# A nanobody against an Aquibacillus HPr family protein

The starting design was a 126-residue nanobody lying along the N-terminal edge of the β-sheet of an HPr family phosphocarrier protein from Aquibacillus. All structures and effects on binding here came from computer prediction, and none was measured. Numbering runs sequentially along each chain, without an antibody scheme.

Target: MYIKEIRVNRFLNAQDIAALTNLASKYVSDITLESKHYKINVKSMLGLLSLVLDKGTEVSIIAKGDDDREAMLAISAFLEEES

Starting design: QVQLVESGGGSVQAGGSLRLSCAASGNLSSFRYVGWFRQAPGKEREGVAALSTRFGRTYYADSVKGRFTVSLDNAKNTVYLQMNSLKPEDTALYYCAAQDSKYQSFSFEPGEIDYWGQGTQVTVSA

Predicted complex (target, then binder):
Amino acid sequence: MYIKEIRVNRFLNAQDIAALTNLASKYVSDITLESKHYKINVKSMLGLLSLVLDKGTEVSIIAKGDDDREAMLAISAFLEEES
Amino acid sequence: QVQLVESGGGSVQAGGSLRLSCAASGNLSSFRYVGWFRQAPGKEREGVAALSTRFGRTYYADSVKGRFTVSLDNAKNTVYLQMNSLKPEDTALYYCAAQDSKYQSFSFEPGEIDYWGQGTQVTVSA
């Protein structure tokens, strides 16, 4: 299990959410975004669309699986990329 | 040169409770993560619970979620593990662990941990 606490550094429209879901789907690990009020699987587009996941949001990324380190690097880089 | 000292281990019947303590010689809030690992006989050391000192968030292995609670008392510079509804499979040597603030991530795998305590034994009888 691999954990990283990040601040989202980009704006995310529906197209960006779809790109994030597609990226996460390349990995076999379970990948969860967790905050004070929610816990959402990053492979669930409907789950992500229900969130306010804007620039400045603090979230925990939790990756569990054989490729959890690689998944973490990809997902955190996507969310921490400035836009 | 951080020293971590565990206490509170012992023997208990299944369904019982124990509270582990880990006192630190350094300021625990100077680490990014503090937490607990355990090692059962013949098994690899595994992460049990972690607490982020920056955000106060807690993280648990699925096997202990809902039964164990990690907490930090800054005034006493001590991290606790409250263990409820104990099972025989919880029998292990329990280690306090701390990770330096220079790391941005935390792994429940032991290879990335900077500081370890000596361990305290927990034995749960059927």

The binder's CDR1 and CDR2 converged on target E5, which formed a salt bridge with R32 and hydrogen bonds with Y33, S52 and Y59. In CDR3, F106 and F108 paired backbone to backbone with target I3 and M1. Each candidate was made from the best design so far, called the template, and compared with it.

## The loops around target E5

S52D lowered predicted affinity. The binder's serine had hydrogen-bonded to target E5, and with aspartate the model found no reliable pose. Placing one carboxylate beside another probably caused repulsion.

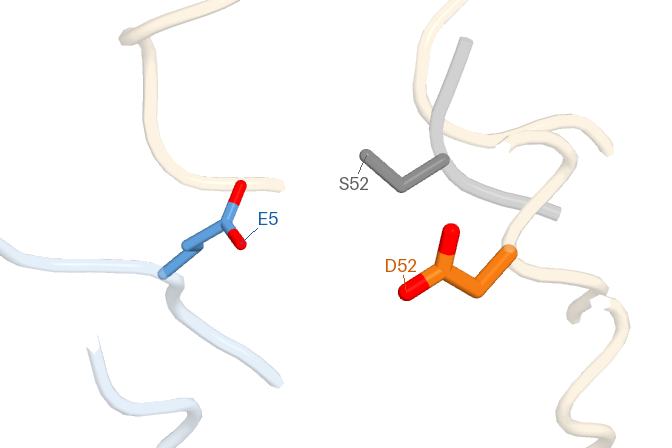
S52D beside target E5, with the old side chain in gray, the new one in orange and the target in blue. Only one of the repeated predictions is pictured each time, with dashes for its possible hydrogen bonds; only those that persist from model to model count as bonds in the text.

As for K102R, the binder was predicted to bind about as well as before, and the change was dropped. Neither side chain held a lasting target contact from this CDR3 position, although binder R57 no longer rested on target S35.

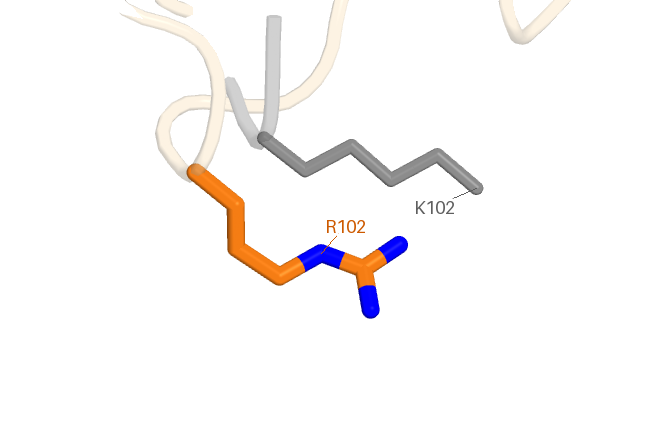
K102R, with no target residue near enough to draw.

Changing the binder by S52L impaired modelled binding, and no dependable pose emerged. Leucine is bulkier than serine and cannot replace its hydrogen bond to target E5, so it may have crowded a charged group that needed a polar partner.

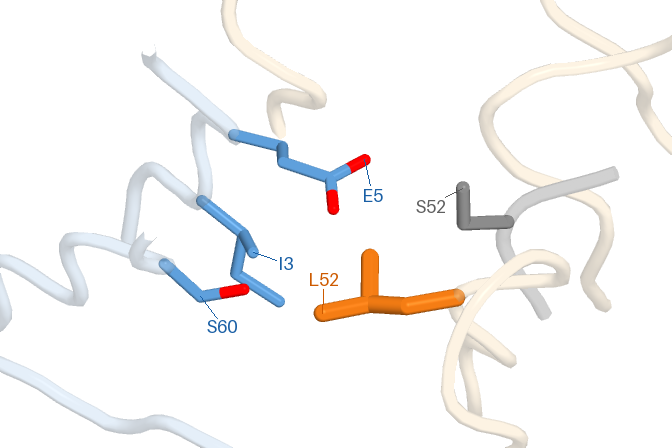
S52L with target I3, E5 and S60.

S52N raised predicted affinity and became the template. Asparagine kept the hydrogen bond to target E5, suggesting that the site suited a small, neutral donor. Nearby, binder R54 gained a salt bridge to target E58, Y33 settled against I3 and R57 bonded to the backbone of S35. Binder F55 eased away from E5 and E58, and R57 lost its bond to S60.

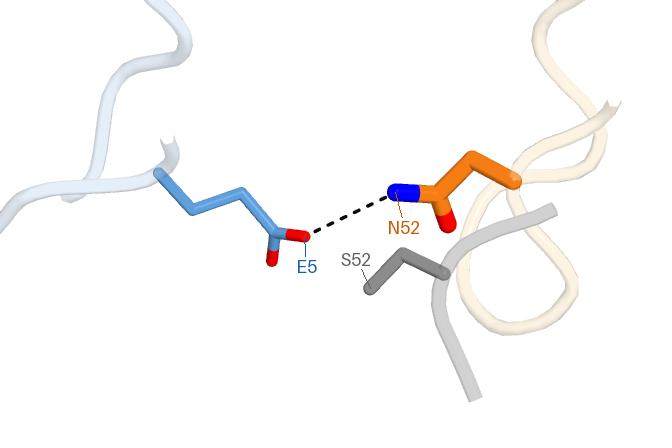
S52N beside target E5.

With R54W, the binder was expected to bind much worse. Arginine's salt bridge to target E58 was gone, and the complex could not be placed with confidence. A large indole may have fitted poorly beside this acidic patch.

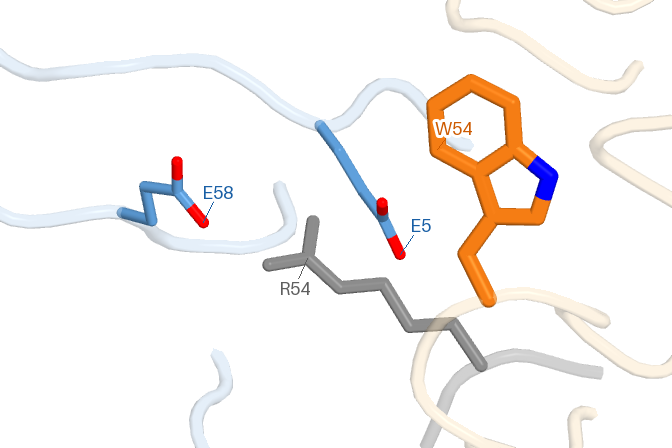
R54W with target E5 and E58.

Y33H brought a large impairment in computed binding and left the pose uncertain. The binder's tyrosine had lain against target I3 and E5 while hydrogen-bonding to E5. The shorter histidine probably could not do both jobs.

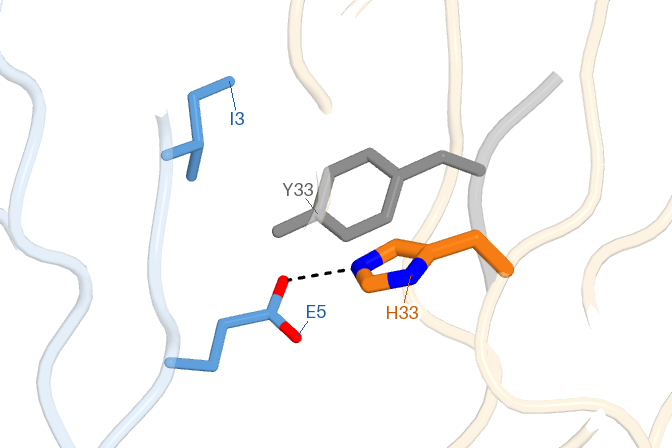
Y33H with target I3 and E5.

## The CDR2 flank and CDR3 position 105

R54N/R57T left predicted affinity about unchanged, so the template stayed. N54 lost the salt bridge to target E58. In the template, R57 had formed a salt bridge with target E34 and a hydrogen bond to the S35 backbone, whereas T57 only grazed E34. Both arginines thus seemed dispensable, and the lost salt bridge alone was unlikely to explain R54W.

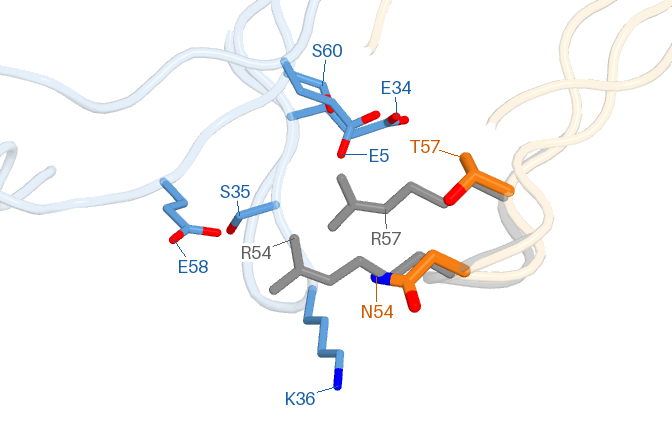
R54N/R57T with target E5, E34, S35, K36, E58 and S60.

As for R54G/S105K, predicted binding ended up far weaker, with no trustworthy pose. Binder R54 had paired with target E58, and S105 had rested against target K4. Glycine may have loosened CDR2, or the new lysine may have been repelled by K4; the two effects could not be separated.

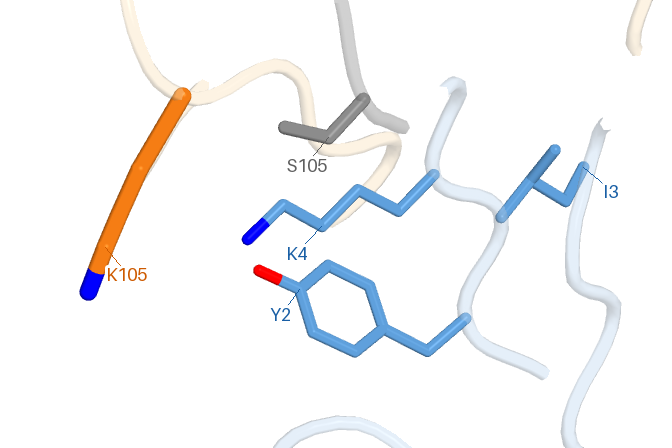
S105K near target Y2, I3 and K4, with the candidate laid onto the template's pose.

N52Y/S105L severely impaired modelled binding. The model could not settle on a pose once the side chains touching target E5 and K4 were replaced. Tyrosine was plausibly too large for position 52, in line with S52L, but the leucine at 105 may also have contributed.

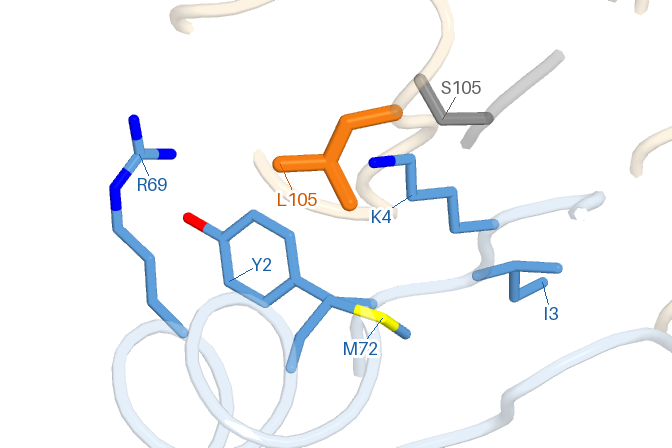
S105L with target Y2, I3, K4, R69 and M72.

R57M/S105M sharply lowered predicted affinity. M57 touched target S35 but lacked arginine's polar bonds, while M105 spread across target Y2 and K4. Binder Y33 lost its hydrogen bond to E5, and Y59 and Q104 lost contact with M1 and E5, respectively, although F55 returned to E5. Since R57 had been replaced before at little cost, this wider disturbance may have mattered more.

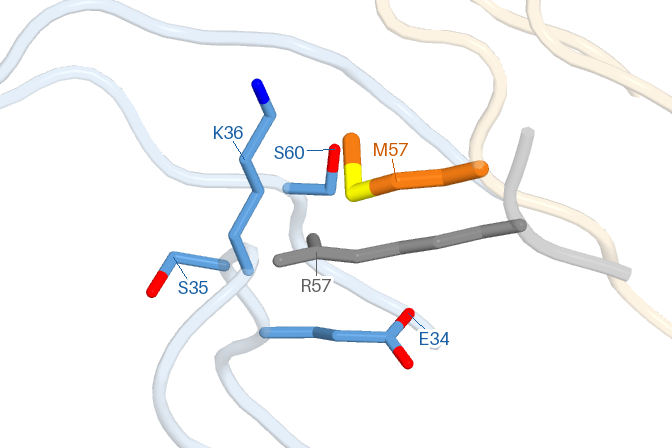
R57M with target E34, S35, K36 and S60.

## CDR3 along the target's first strand

With Q104F/S105R, the binder was predicted to bind better, and this became the template. Q104 had paired its backbone with target E5, but F104 paired with I3, and binder K102 took over at E5. The loop had in effect slid by two residues, ending the earlier pairings of F106 and F108.

Binder Y103 and R105 now lay against target Y2, and R54 formed a salt bridge with E5. The new register probably accounted for the gain, despite bringing R105 near the like-charged target R69. Neither change was tested alone.

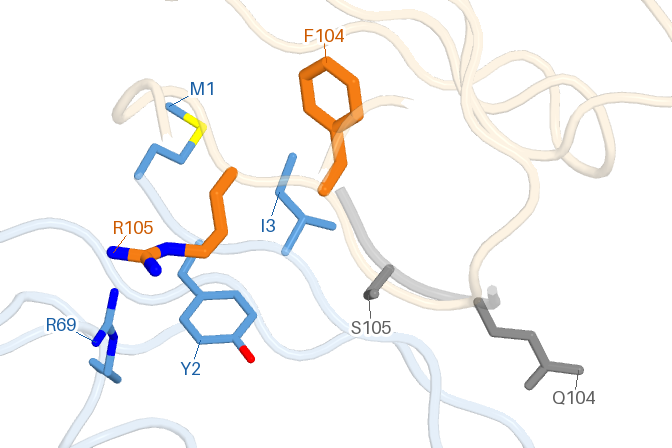
Q104F/S105R with target M1, Y2, I3 and R69, with the previous binder laid onto the candidate's pose.

F55K/K102R enhanced computed binding and was carried forward. F55 had only brushed target E5 and E58, whereas K55 formed a salt bridge with E5, and binder R54 gave up its bridges to both. R102 kept lysine's backbone bond to E5. The added charge at 55 is an appealing explanation, but the earlier neutral result for K102R preceded the register shift and could not settle the credit.

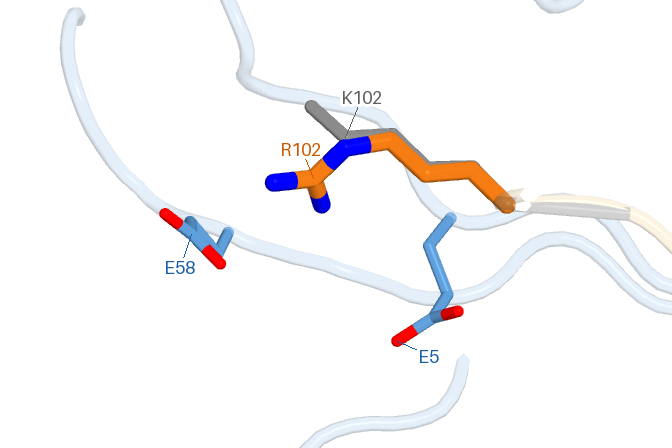
K102R near target E5 and E58.

E112D kept predicted affinity about the same and was not retained. Binder E112 had bridged to target R69 in the starting design, but had no persistent contact in this template. Aspartate had none either, so shortening the side chain presumably mattered little.

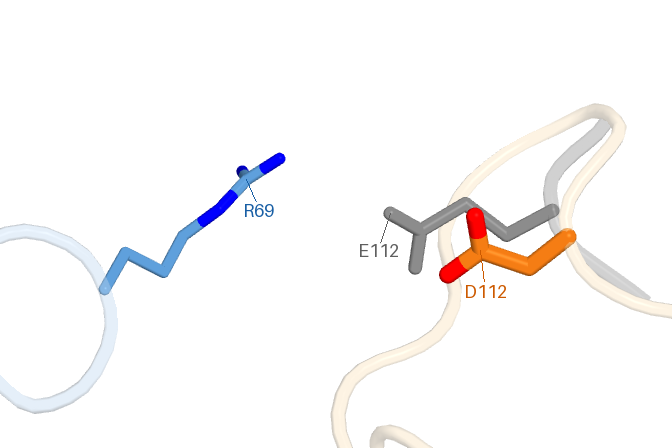
E112D near target R69.

## The face around target M1, Y2 and I3

As for Y59V/Y103D, the binder was expected to bind far worse. Y59 had covered target M1, I3 and I62 and hydrogen-bonded to E34; valine reached only M1 and I3. D103 kept contact with target Y2 and K4 and added a hydrogen bond to Y2, while binder K55 lost its salt bridge to E5. The new bond apparently did not offset these losses and the removal of both rings.

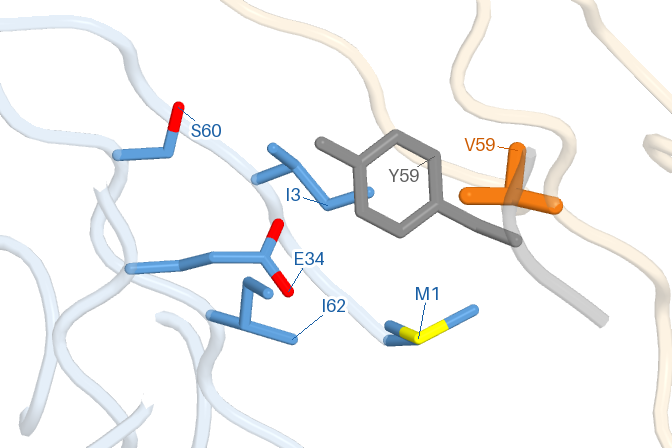
Y59V with target M1, I3, E34, S60 and I62.

Y33H/F104L greatly impaired modelled binding, leaving no credible pose. Y33 had contacted target I3 and E5, and F104 had paired with the I3 backbone. Y33H alone had already been very damaging, so this candidate said little about leucine at 104.

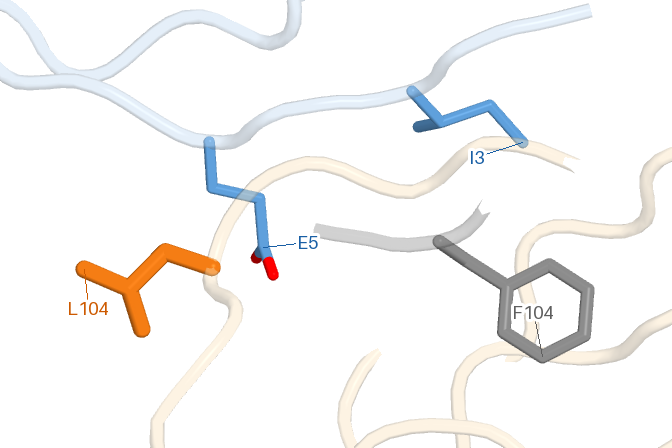
F104L near target I3 and E5, with the candidate laid onto the template's pose.

Y59S/Y103T lowered predicted affinity steeply. S59 scarcely reached target M1 and I3 and lost I62 and E34, while T103 kept target Y2 but lost K4. Smaller side chains again seemed unable to cover the surface that the tyrosines had, though the cost of each was unresolved.

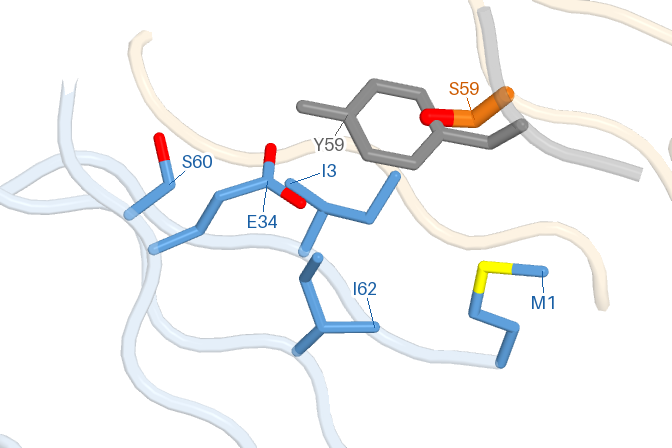
Y59S with target M1, I3, E34, S60 and I62.

With R32H/Y59I, predicted binding ended up much weaker and the pose was unreliable. Histidine is shorter than arginine and mostly uncharged, making it a poor substitute in the salt bridge to target E5. Isoleucine lacks the hydroxyl that had bonded to target E34. Either change could have been responsible.

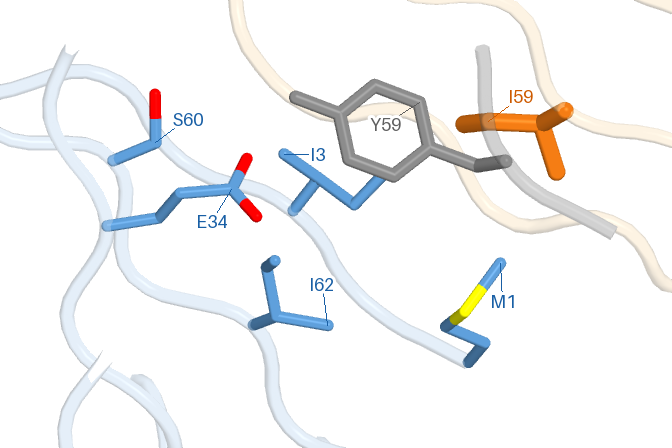
Y59I with target M1, I3, E34, S60 and I62.

R102E/R105S caused a large impairment in computed binding, and the pose shifted. E102 lost the backbone bond to target E5, and S105 lay against Y2 and K4, where arginine had touched Y2. Binder F104 and F106 paired with E5 and I3, restoring the earlier register, and Y103 came off Y2 and K4. Repulsion between E102 and E5, the loss of R105, or both may have driven the slip.

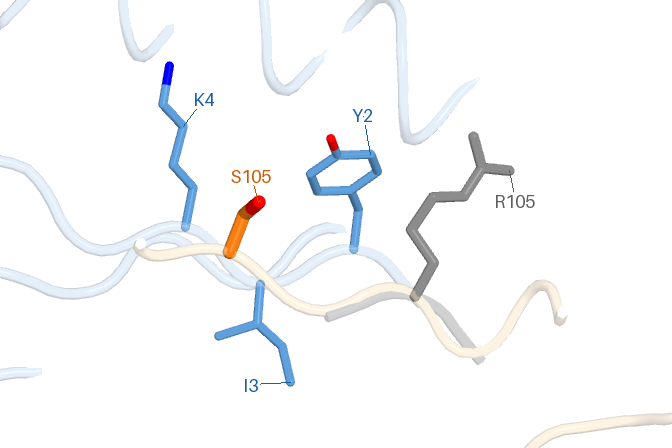
R105S near target Y2, I3 and K4, with the template laid onto the candidate's pose.

## The interface as a whole

The best design carried S52N/F55K/K102R/Q104F/S105R. It had a confidently modelled interface and was predicted to bind far better than the start.

Final design: QVQLVESGGGSVQAGGSLRLSCAASGNLSSFRYVGWFRQAPGKEREGVAALNTRKGRTYYADSVKGRFTVSLDNAKNTVYLQMNSLKPEDTALYYCAAQDSRYFRFSFEPGEIDYWGQGTQVTVSA

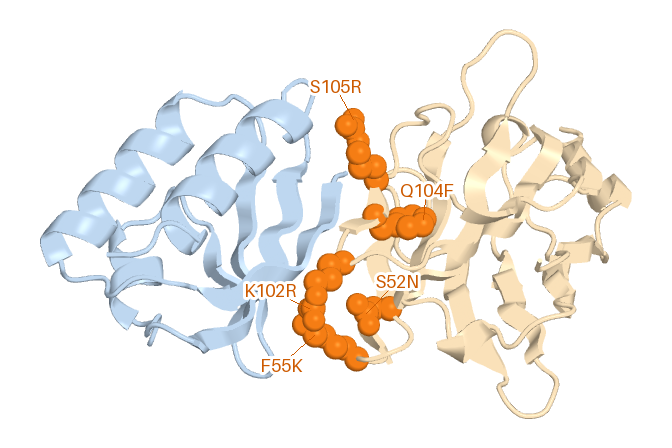
The final complex, with the target in pale blue, the binder in pale orange and side chains that differ from the start as orange spheres.

The predictions favored surrounding target E5 with positive charges and hydrogen-bond donors: binder R32, Y33, N52 and K55. Position 52 did best with a small, neutral, polar side chain, and Y33 had the clearest individual support among the aromatics.

They also favored a CDR3 register in which the backbones of binder R102, F104 and F106 paired with target E5, I3 and M1. The best design had tyrosine at 59 over target M1, I3 and I62, tyrosine at 103 over Y2 and K4, and arginine at 105 against Y2, although these were tested only through paired changes. Binder positions 54 and 57 accepted small polar residues together, and 112 accepted either acid.

The predictions argued against acidic side chains close to target E5, bulky hydrophobic ones at binder positions 52 and 54, and smaller replacements for the interface tyrosines.